The target is the bacterial ABC transporter ATP-binding protein YxlF: MSIKVDNLTKAYGSQLAVDGISFSLLPGEIVGFLGPNGAGKSTTMKILTGYLTPTSGSARVADFDVMSQSLSARRAIGYLPEHNPLYLDMYVKEFLLFSGKLYGIKGDKLKARVDEMVSLCGLEVEKKKKIGQLSKGYRQRVGLAQSFLHDPSVLILDEPTTGLDPNQIQEIRELIRTAGNNKTVLFSTHIMQEVEALCDRVIIINKGKVVNDSTLDNLRQTGHTLEETFRELTR

The starting binder is a 117-residue nanobody: QVQLVESGGGLVQAGDSLRLSCAASGRTSDLKAMGWFRQAPGKERERVASIFLSDGSTDYADSVKGRFTISRDNAKRTLYLQMNTLKPEDTAVYYCAALLLHFLEYWGQGTQVTVSS

Co-folded model of the target and the binder:
């Protein structure tokens, strides 16, 4: 299993942000984590990436326990958080070199990998600009380039297309498809069109609980649209 | 889980030297880099210098290169910034920062450096 979540719970006082959720991803799956804002998506992703400790339950990434094997699990993850912590005062190439050093990539290997990510993410013109000079869409490309840099097996992408215009959304979708090839991808969204565009499978979360886990093909065979299913399950 | 406390700021004259210290405590074993940032009145916070804990390599902002030196004492868990040939434009609050993977950051409260002409 590339991701395995077992009875995961996160409490903040009496509030359960995540309430006994279980799911798993096989290697190579692209899975949408769909739900309304506040449903537990970012909390779940922060637990998977080691930003939060769960109240109870367990999670594994690339067969590493996120609590007891935290460093090994984190190294297997390319993480794009909802609020991308880009250094606006750095040049794009400077930032990617800095990021690669955080993962211990050195010398000619680092330079070559950064050049590869600049090419893959379409940042050739932007690589000599400061990140603060970029549009939101190009900042998102930089964040994705950073998340791919250490060649993770698992991508965890929190709201990767939110706030982008339609042309930027299409470009980011294609980048995710290309870079996610032969990788496990879990991406969160509250936008059903993103699930339909990118995923074969959707996990719906509401009020901290998994309320659906199915392929889009299985949903279509029920005679209901994703929108109808989502509205019924998040009522 | 990481606390950072800066010290060594003060009022100096242009051309003087000053050494800043940052004591790190708490769970420091997972840190990947440490650095100094500064914020002058009315300006954005900017990176000054960074040190990578895996190999000790350093990076500097162009404005301080050749004048400032970042270093770390692993035994004391203390980060230093040696600031030589100080200029009035170096006047700022200086912040220590510690970084984990995925850019999880911890920050100190800052120490004031004022350079008079």
């Amino acid at each position: 299993m590339s991701i395995k979540v077992d009875n995961l719970t996160k409490a903040y006082g009496s509030q359960l942000a995540v309430d006994g959720i279980s799911f798993s991803l096989l290697p190579g799956e692209i899975v949408g984590f769909l739900g309304p804002n506040g449903a537990g998506k970012s909390t779940t992703m922060k637990i998977l990436t080691g930003y939060l400790t769960p109240t109870s339950g367990s999670a594994r990434v690339a067969d590493f326990d996120v609590m007891s094997q935290s460093l090994s699990a984190r190294r297997a993850i390319g993480y794009l958080p909802e609020h991308n912590p880009l250094y606006l005062d750095m040049y794009v190439k400077e930032f990617l070199l800095f990021s690669g050093k955080l993962y211990g990539i050195k010398g000619d290997k680092l330079k070559a990998r950064v050049d590869e990510m600049v090419s893959l993410c379409g940042l050739e013109v932007e690589k000599k600009k400061k990140i603060g000079q970029l549009s939101k869409g190009y900042r998102q490309r930089v964040g994705l380039a950073q998340s791919f840099l250490h060649d993770p097996s698992v991508l965890i992408l929190d709201e990767p297309t939110t706030g982008l215009d339609p042309n930027q959304i299409q470009e980011i979708r294609e980048l995710i498809r290309t870079a996610g090839n032969n990788k496990t991808v879990l991406f969160s969204t509250h936008i059903m069109q993103e699930v339909e565009a990118l995923c074969d499978r959707v996990i719906i979360i509401n009020k901290g609980k998994v309320v659906n886990d199915s392929t889009l093909d299985n949903l279509r065979q029920t005679g209901h649209t994703l929108e109808e299913t989502f509205r019924e399950l998040t009522r | 889980q990481v606390q950072l406390v800066e010290s060594g700021g003060g009022l100096v004259q242009a051309g003087d030297s000053l050494r800043l210290s940052c004591a790190a405590s708490g769970r420091t074993s997972d840190l990947k880099a440490m650095g100094w940032f500064r914020q002058a009145p009315g300006k954005e916070r900017e990176r000054v210098a960074s040190i990578f804990l895996s190999d000790g390599s350093t990076d500097y902002a162009d404005s301080v290169k050749g004048r400032f030196t970042i270093s770390r004492d692993n035994a004391k868990r203390t980060l230093y910034l040696q600031m030589n040939t100080l200029k009035p434009e170096d006047t700022a609050v200086y912040y220590c920062a510690a970084l984990l993977l995925h850019f999880l950051e911890y920050w100190g409260q800052g120490t004031q450096v004022t350079v008079s002409s």

The site is largely helical, with a hydrophobic patch (target F95, F98, L102 and Y103) bordered by Y51, Y79, Y87 and the basic residues R74, R75, K101 and K106. The nanobody's CDR3 lies across this patch, CDR2 meets the K101 side, and framework R47 pairs with target E94. Numbering is sequential along each chain and follows no antibody scheme. All structures and effects described here are unverified predictions, computed rather than measured. Each round modifies the best design so far, called the parent.

In round 1, with E to D at position 105, predicted binding comes out about equal to the parent's. The shorter CDR3 acid loses its hydrogen bond to target Y87 and only grazes L86 and Y87, suggesting that this bond contributes little. The parent is kept.

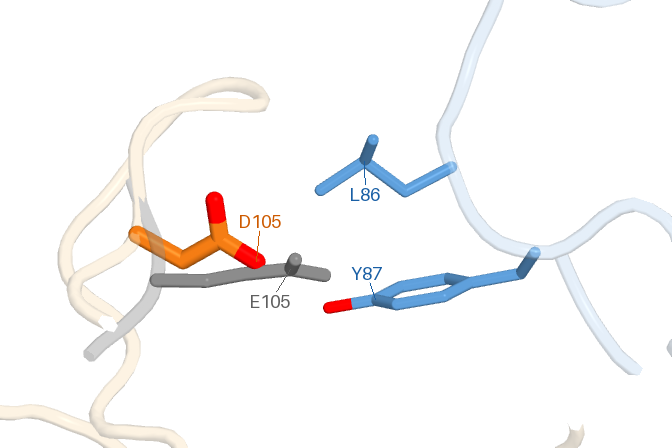
E to D at position 105 beside target L86 and Y87, with the old side chain gray, the new one orange and target residues blue. Here and below, any dashes link polar atoms that lie close in one sampled model; the description keeps to bonds found in a majority of the models.

The round 2 variant, S to D at position 57 and H to L at position 102, should bind more tightly than the parent. In CDR2, D57 forms a salt bridge with target K101, which serine hardly reached, while binder D59 loses its own. In CDR3, leucine trades histidine's hydrogen bonds for packing against target F95, L102 and Q146. Either charge pairing or hydrophobic burial could explain the gain, and both substitutions are carried forward.

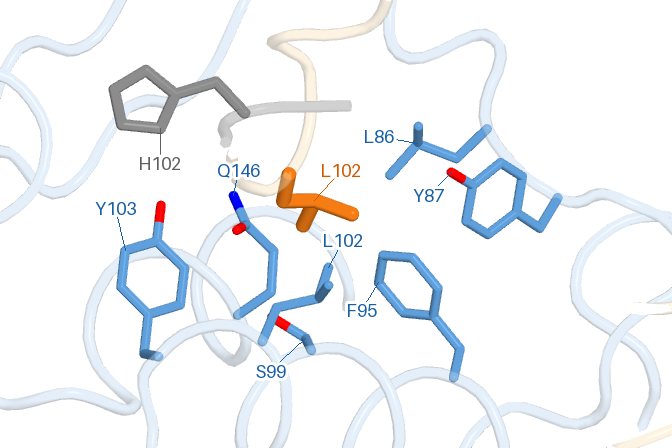
H to L at position 102, with target F95, L102, Y103 and Q146.

If L to N at position 102 and F to L at position 103 are engineered in for round 3, the target is expected to find an essentially unchanged partner. Asparagine lies against target R74, I77 and Y79 and hydrogen-bonds to Y103, while binder L103 takes over the contact with target F95. These changes may offset each other. Neither is retained.

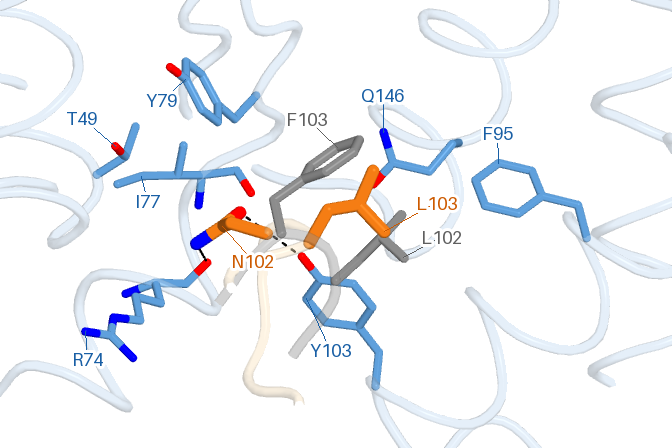
L to N at position 102 and F to L at position 103, with target R74, Y79, F95 and Y103.

In round 4, after K to M at position 32 and L to R at position 104, modelled binding improves. Methionine removes a CDR1 positive charge near target R75 and packs against target L102. Arginine keeps the contact with target Y51 and adds a hydrogen bond to the G50 backbone, although it sits near the like-charged R74. Binder D55 and D59 also gain salt bridges. The contributions cannot be separated, and both substitutions join the parent.

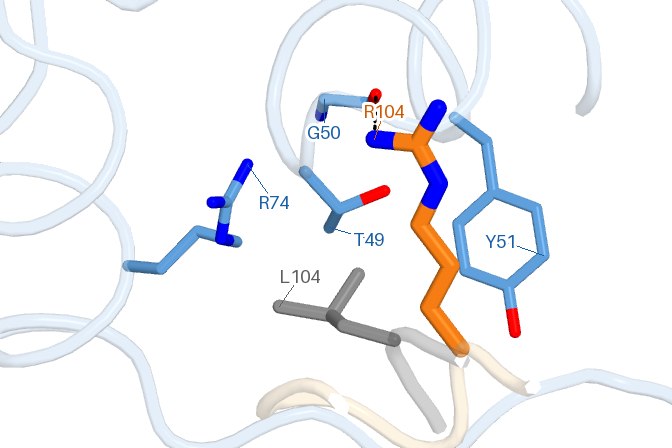
L to R at position 104, with target G50, Y51 and R74.

When F to L at position 103 is introduced alone in round 5, predicted binding holds steady. Leucine still touches target P85 and Q146 and exchanges P81 for F95, so an aromatic ring appears unnecessary here. The parent stays as it is.

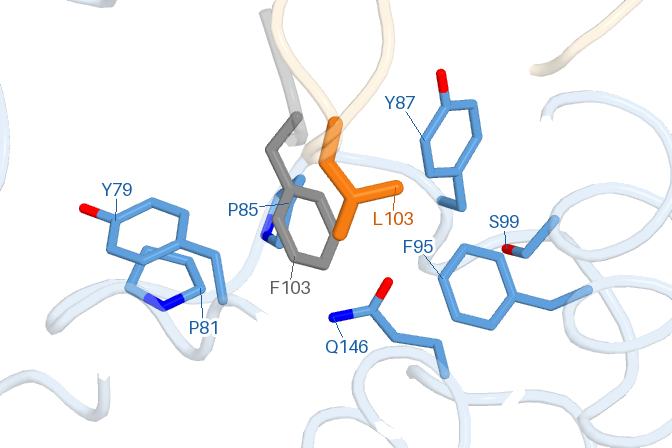
F to L at position 103, with target P81, P85, F95 and Q146.

If L to F at position 99 is introduced, as in round 6, the computed verdict is improvement. Leucine at this CDR3 position touches only target F98, whereas phenylalanine reaches both F98 and Y87. The larger ring plausibly fills the space between these aromatic residues, and it is adopted.

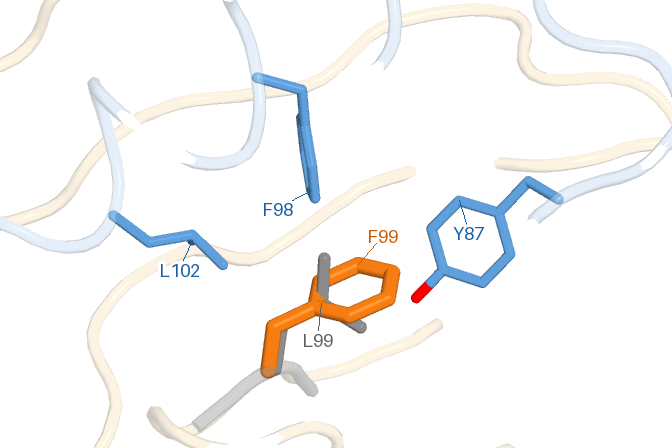
L to F at position 99, with target Y87 and F98.

In round 7, with L to Y at position 101 and L to H at position 102, predicted binding comes out far weaker. Tyrosine keeps target R74 and Y103 but loses R75 and L102. Binder L102 by now rests against target T49, R74, I77 and Y79; histidine gives up I77 and hydrogen-bonds to Y103. Lost nonpolar packing may outweigh the new bond. The pair is discarded.

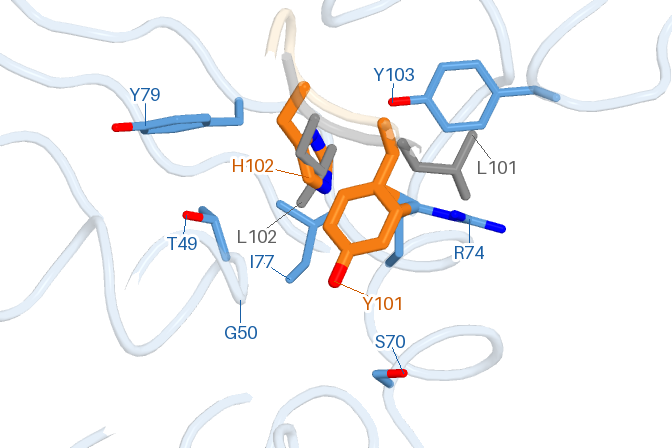
L to Y at position 101 and L to H at position 102, with target R74, I77, Y79 and Y103.

The round 8 variant, L to D at position 31, D to S at position 57 and F to L at position 103, should bind less tightly than the parent. D31 gains a salt bridge to target R75, but its CDR1 neighbors suffer: D30 loses target S70 and R74, and M32 loses target L102. S57 forfeits the bridge to target K101. Since leucine at 103 was neutral alone, the other two substitutions are the likelier causes. None is kept.

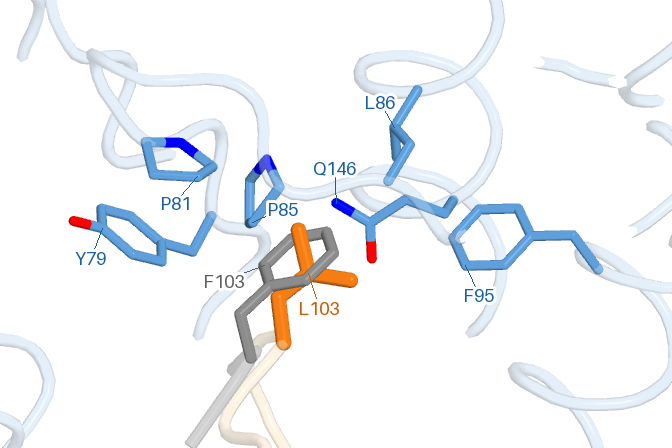
F to L at position 103, with target P81, P85, L86 and F95.

If round 9 brings in S to N at position 54, F to L at position 103 and E to S at position 105, the target is predicted to find a tighter partner. N54 in CDR2 only brushes target G104 and K106, L103 keeps phenylalanine's contacts, and S105 loses the hydrogen bond to target Y87. These local contacts do not explain the gain, though elsewhere binder E44 and R45 form salt bridges with target K130 and D89, and binder M32 reaches target L71. All three substitutions are carried forward.

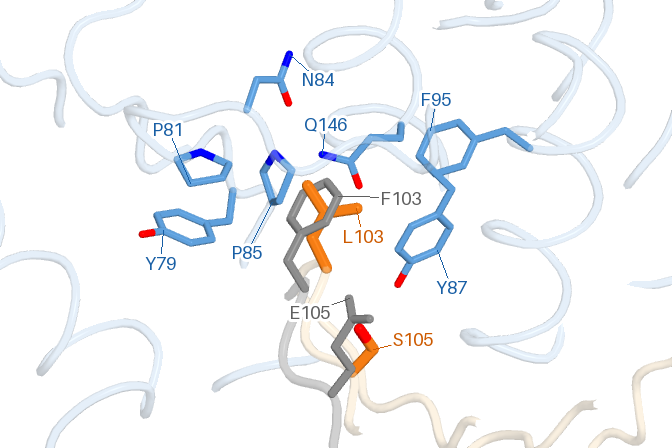
F to L at position 103 and E to S at position 105, with target P85, Y87 and F95.

In round 10, after D to Y at position 30, L to M at position 101 and L to Q at position 102, modelled binding deteriorates. Y30 exchanges a salt bridge with target R74 for packing against S70 and L71. M101 loses target L102, and Q102 loses target T49 and I77 while making backbone hydrogen bonds. Any of these losses could matter, and the parent stands.

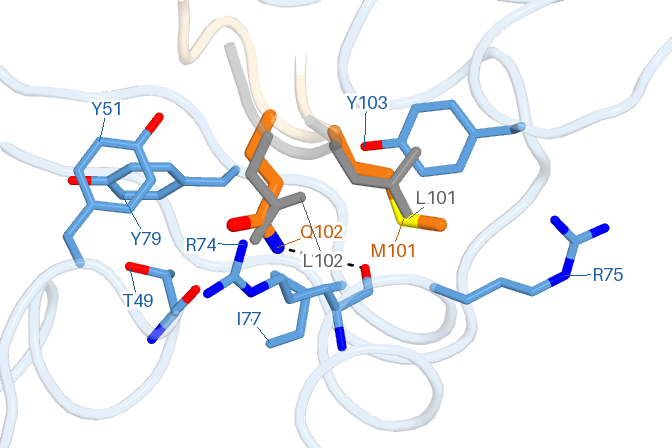
L to M at position 101 and L to Q at position 102, with target Y51, R74, Y79 and Y103.

When round 11 introduces F to P at position 99, L to M at position 101 and L to F at position 102, predicted binding declines sharply. Proline gives up target Y87 and may constrain CDR3, methionine again misses target L102, and phenylalanine touches the same residues as the leucine it replaces. The framework bridge to target K130 also disappears. The variant is dropped, with no single cause isolated.

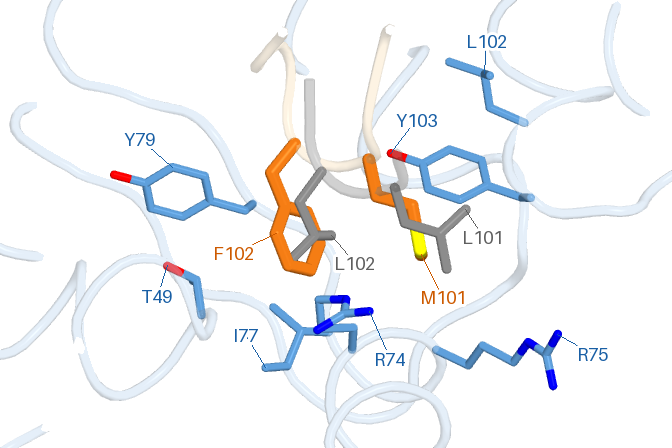
L to M at position 101 and L to F at position 102, with target R74, I77, Y79 and L102.

If L to Y at position 102 is introduced alone, in round 12, the computed verdict is impairment. Tyrosine keeps leucine's contacts and adds hydrogen bonds with target Y51 and R74, yet binder L101 loses target R75. The bulkier ring perhaps displaces its neighbor, so added contacts need not mean a better fit. Leucine remains.

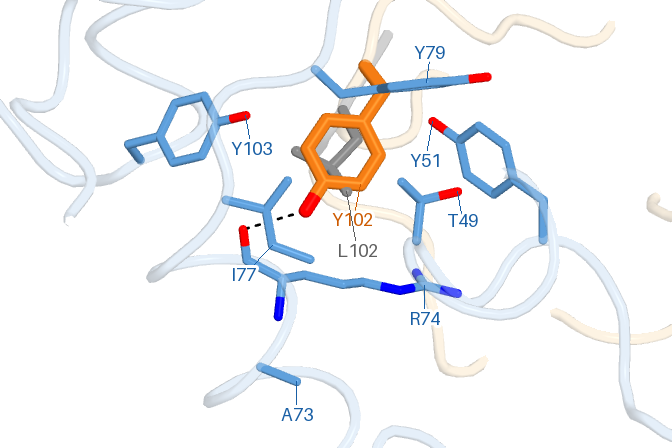
L to Y at position 102, with target T49, Y51, R74, I77 and Y79.

In round 13, with R to Y at position 27, A to I at position 33 and L to P at position 100, predicted binding comes out much weaker. In CDR1, Y27 makes no lasting contact and I33 meets target F98, while binder F52 loses that residue. P100 in CDR3 makes a backbone hydrogen bond to target Y87. Crowding at F98 or a loop distorted by proline could be responsible, and the parent is retained.

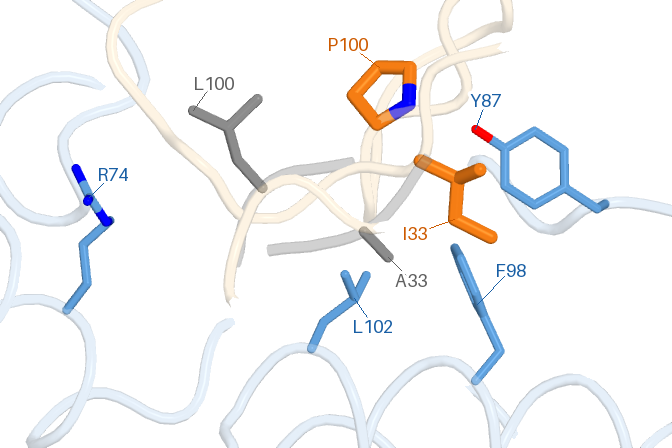
A to I at position 33 and L to P at position 100, with target Y87, F98 and L102.

The round 14 variant, S to R at position 105, should bind about as well as the parent. Arginine packs against target Y87, which serine only skims, and pairs with D89, while binder M32 loses target L71. The new contacts bring no evident net benefit, and serine stays.

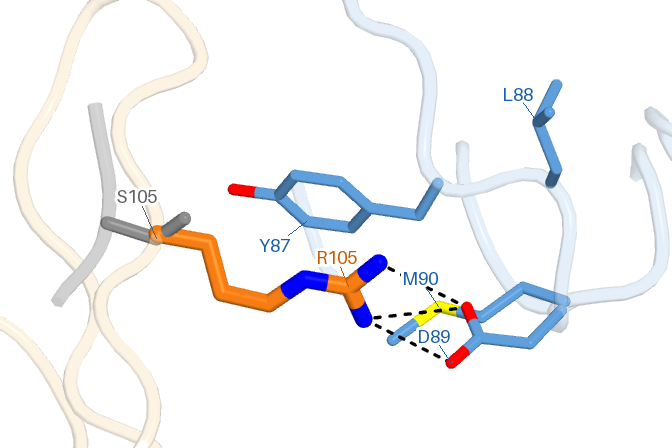
S to R at position 105, with target Y87 and D89.

The best design is that of round 9, predicted to bind far better than the start and modelled with a confident interface: QVQLVESGGGLVQAGDSLRLSCAASGRTSDLMAMGWFRQAPGKERERVASIFLNDGDTDYADSVKGRFTISRDNAKRTLYLQMNTLKPEDTAVYYCAAFLLLLRSYWGQGTQVTVSS

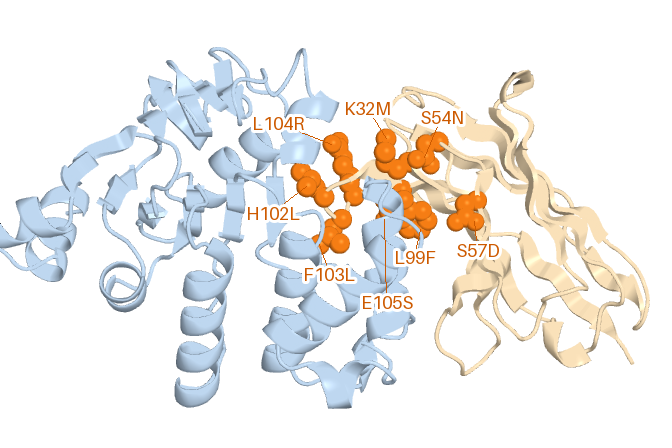
The final complex, with the target pale blue, the binder pale orange and side chains that differ from the start as orange spheres.

Against this target, the predictions favor a hydrophobic CDR3 core. Binder F99 spans target Y87 and F98, the only gain traced to a single substitution. Leucine at 101 covers target R74, R75, L102 and Y103, and leucine at 102 fits against target T49, I77 and Y79. Position 103 accepts leucine or phenylalanine, and 105 tolerates varied polar residues.

Around this core, the favored design places acids at binder positions 30, 55, 57 and 59 opposite target R74, K106 and K101, supported by F52 and framework salt bridges. M32 and R104 are favored as a pair. The predictions argue against tyrosine at 102 and, from combined substitutions only, against proline at 99 or 100, replacing L101, or removing the acids at 30 and 57.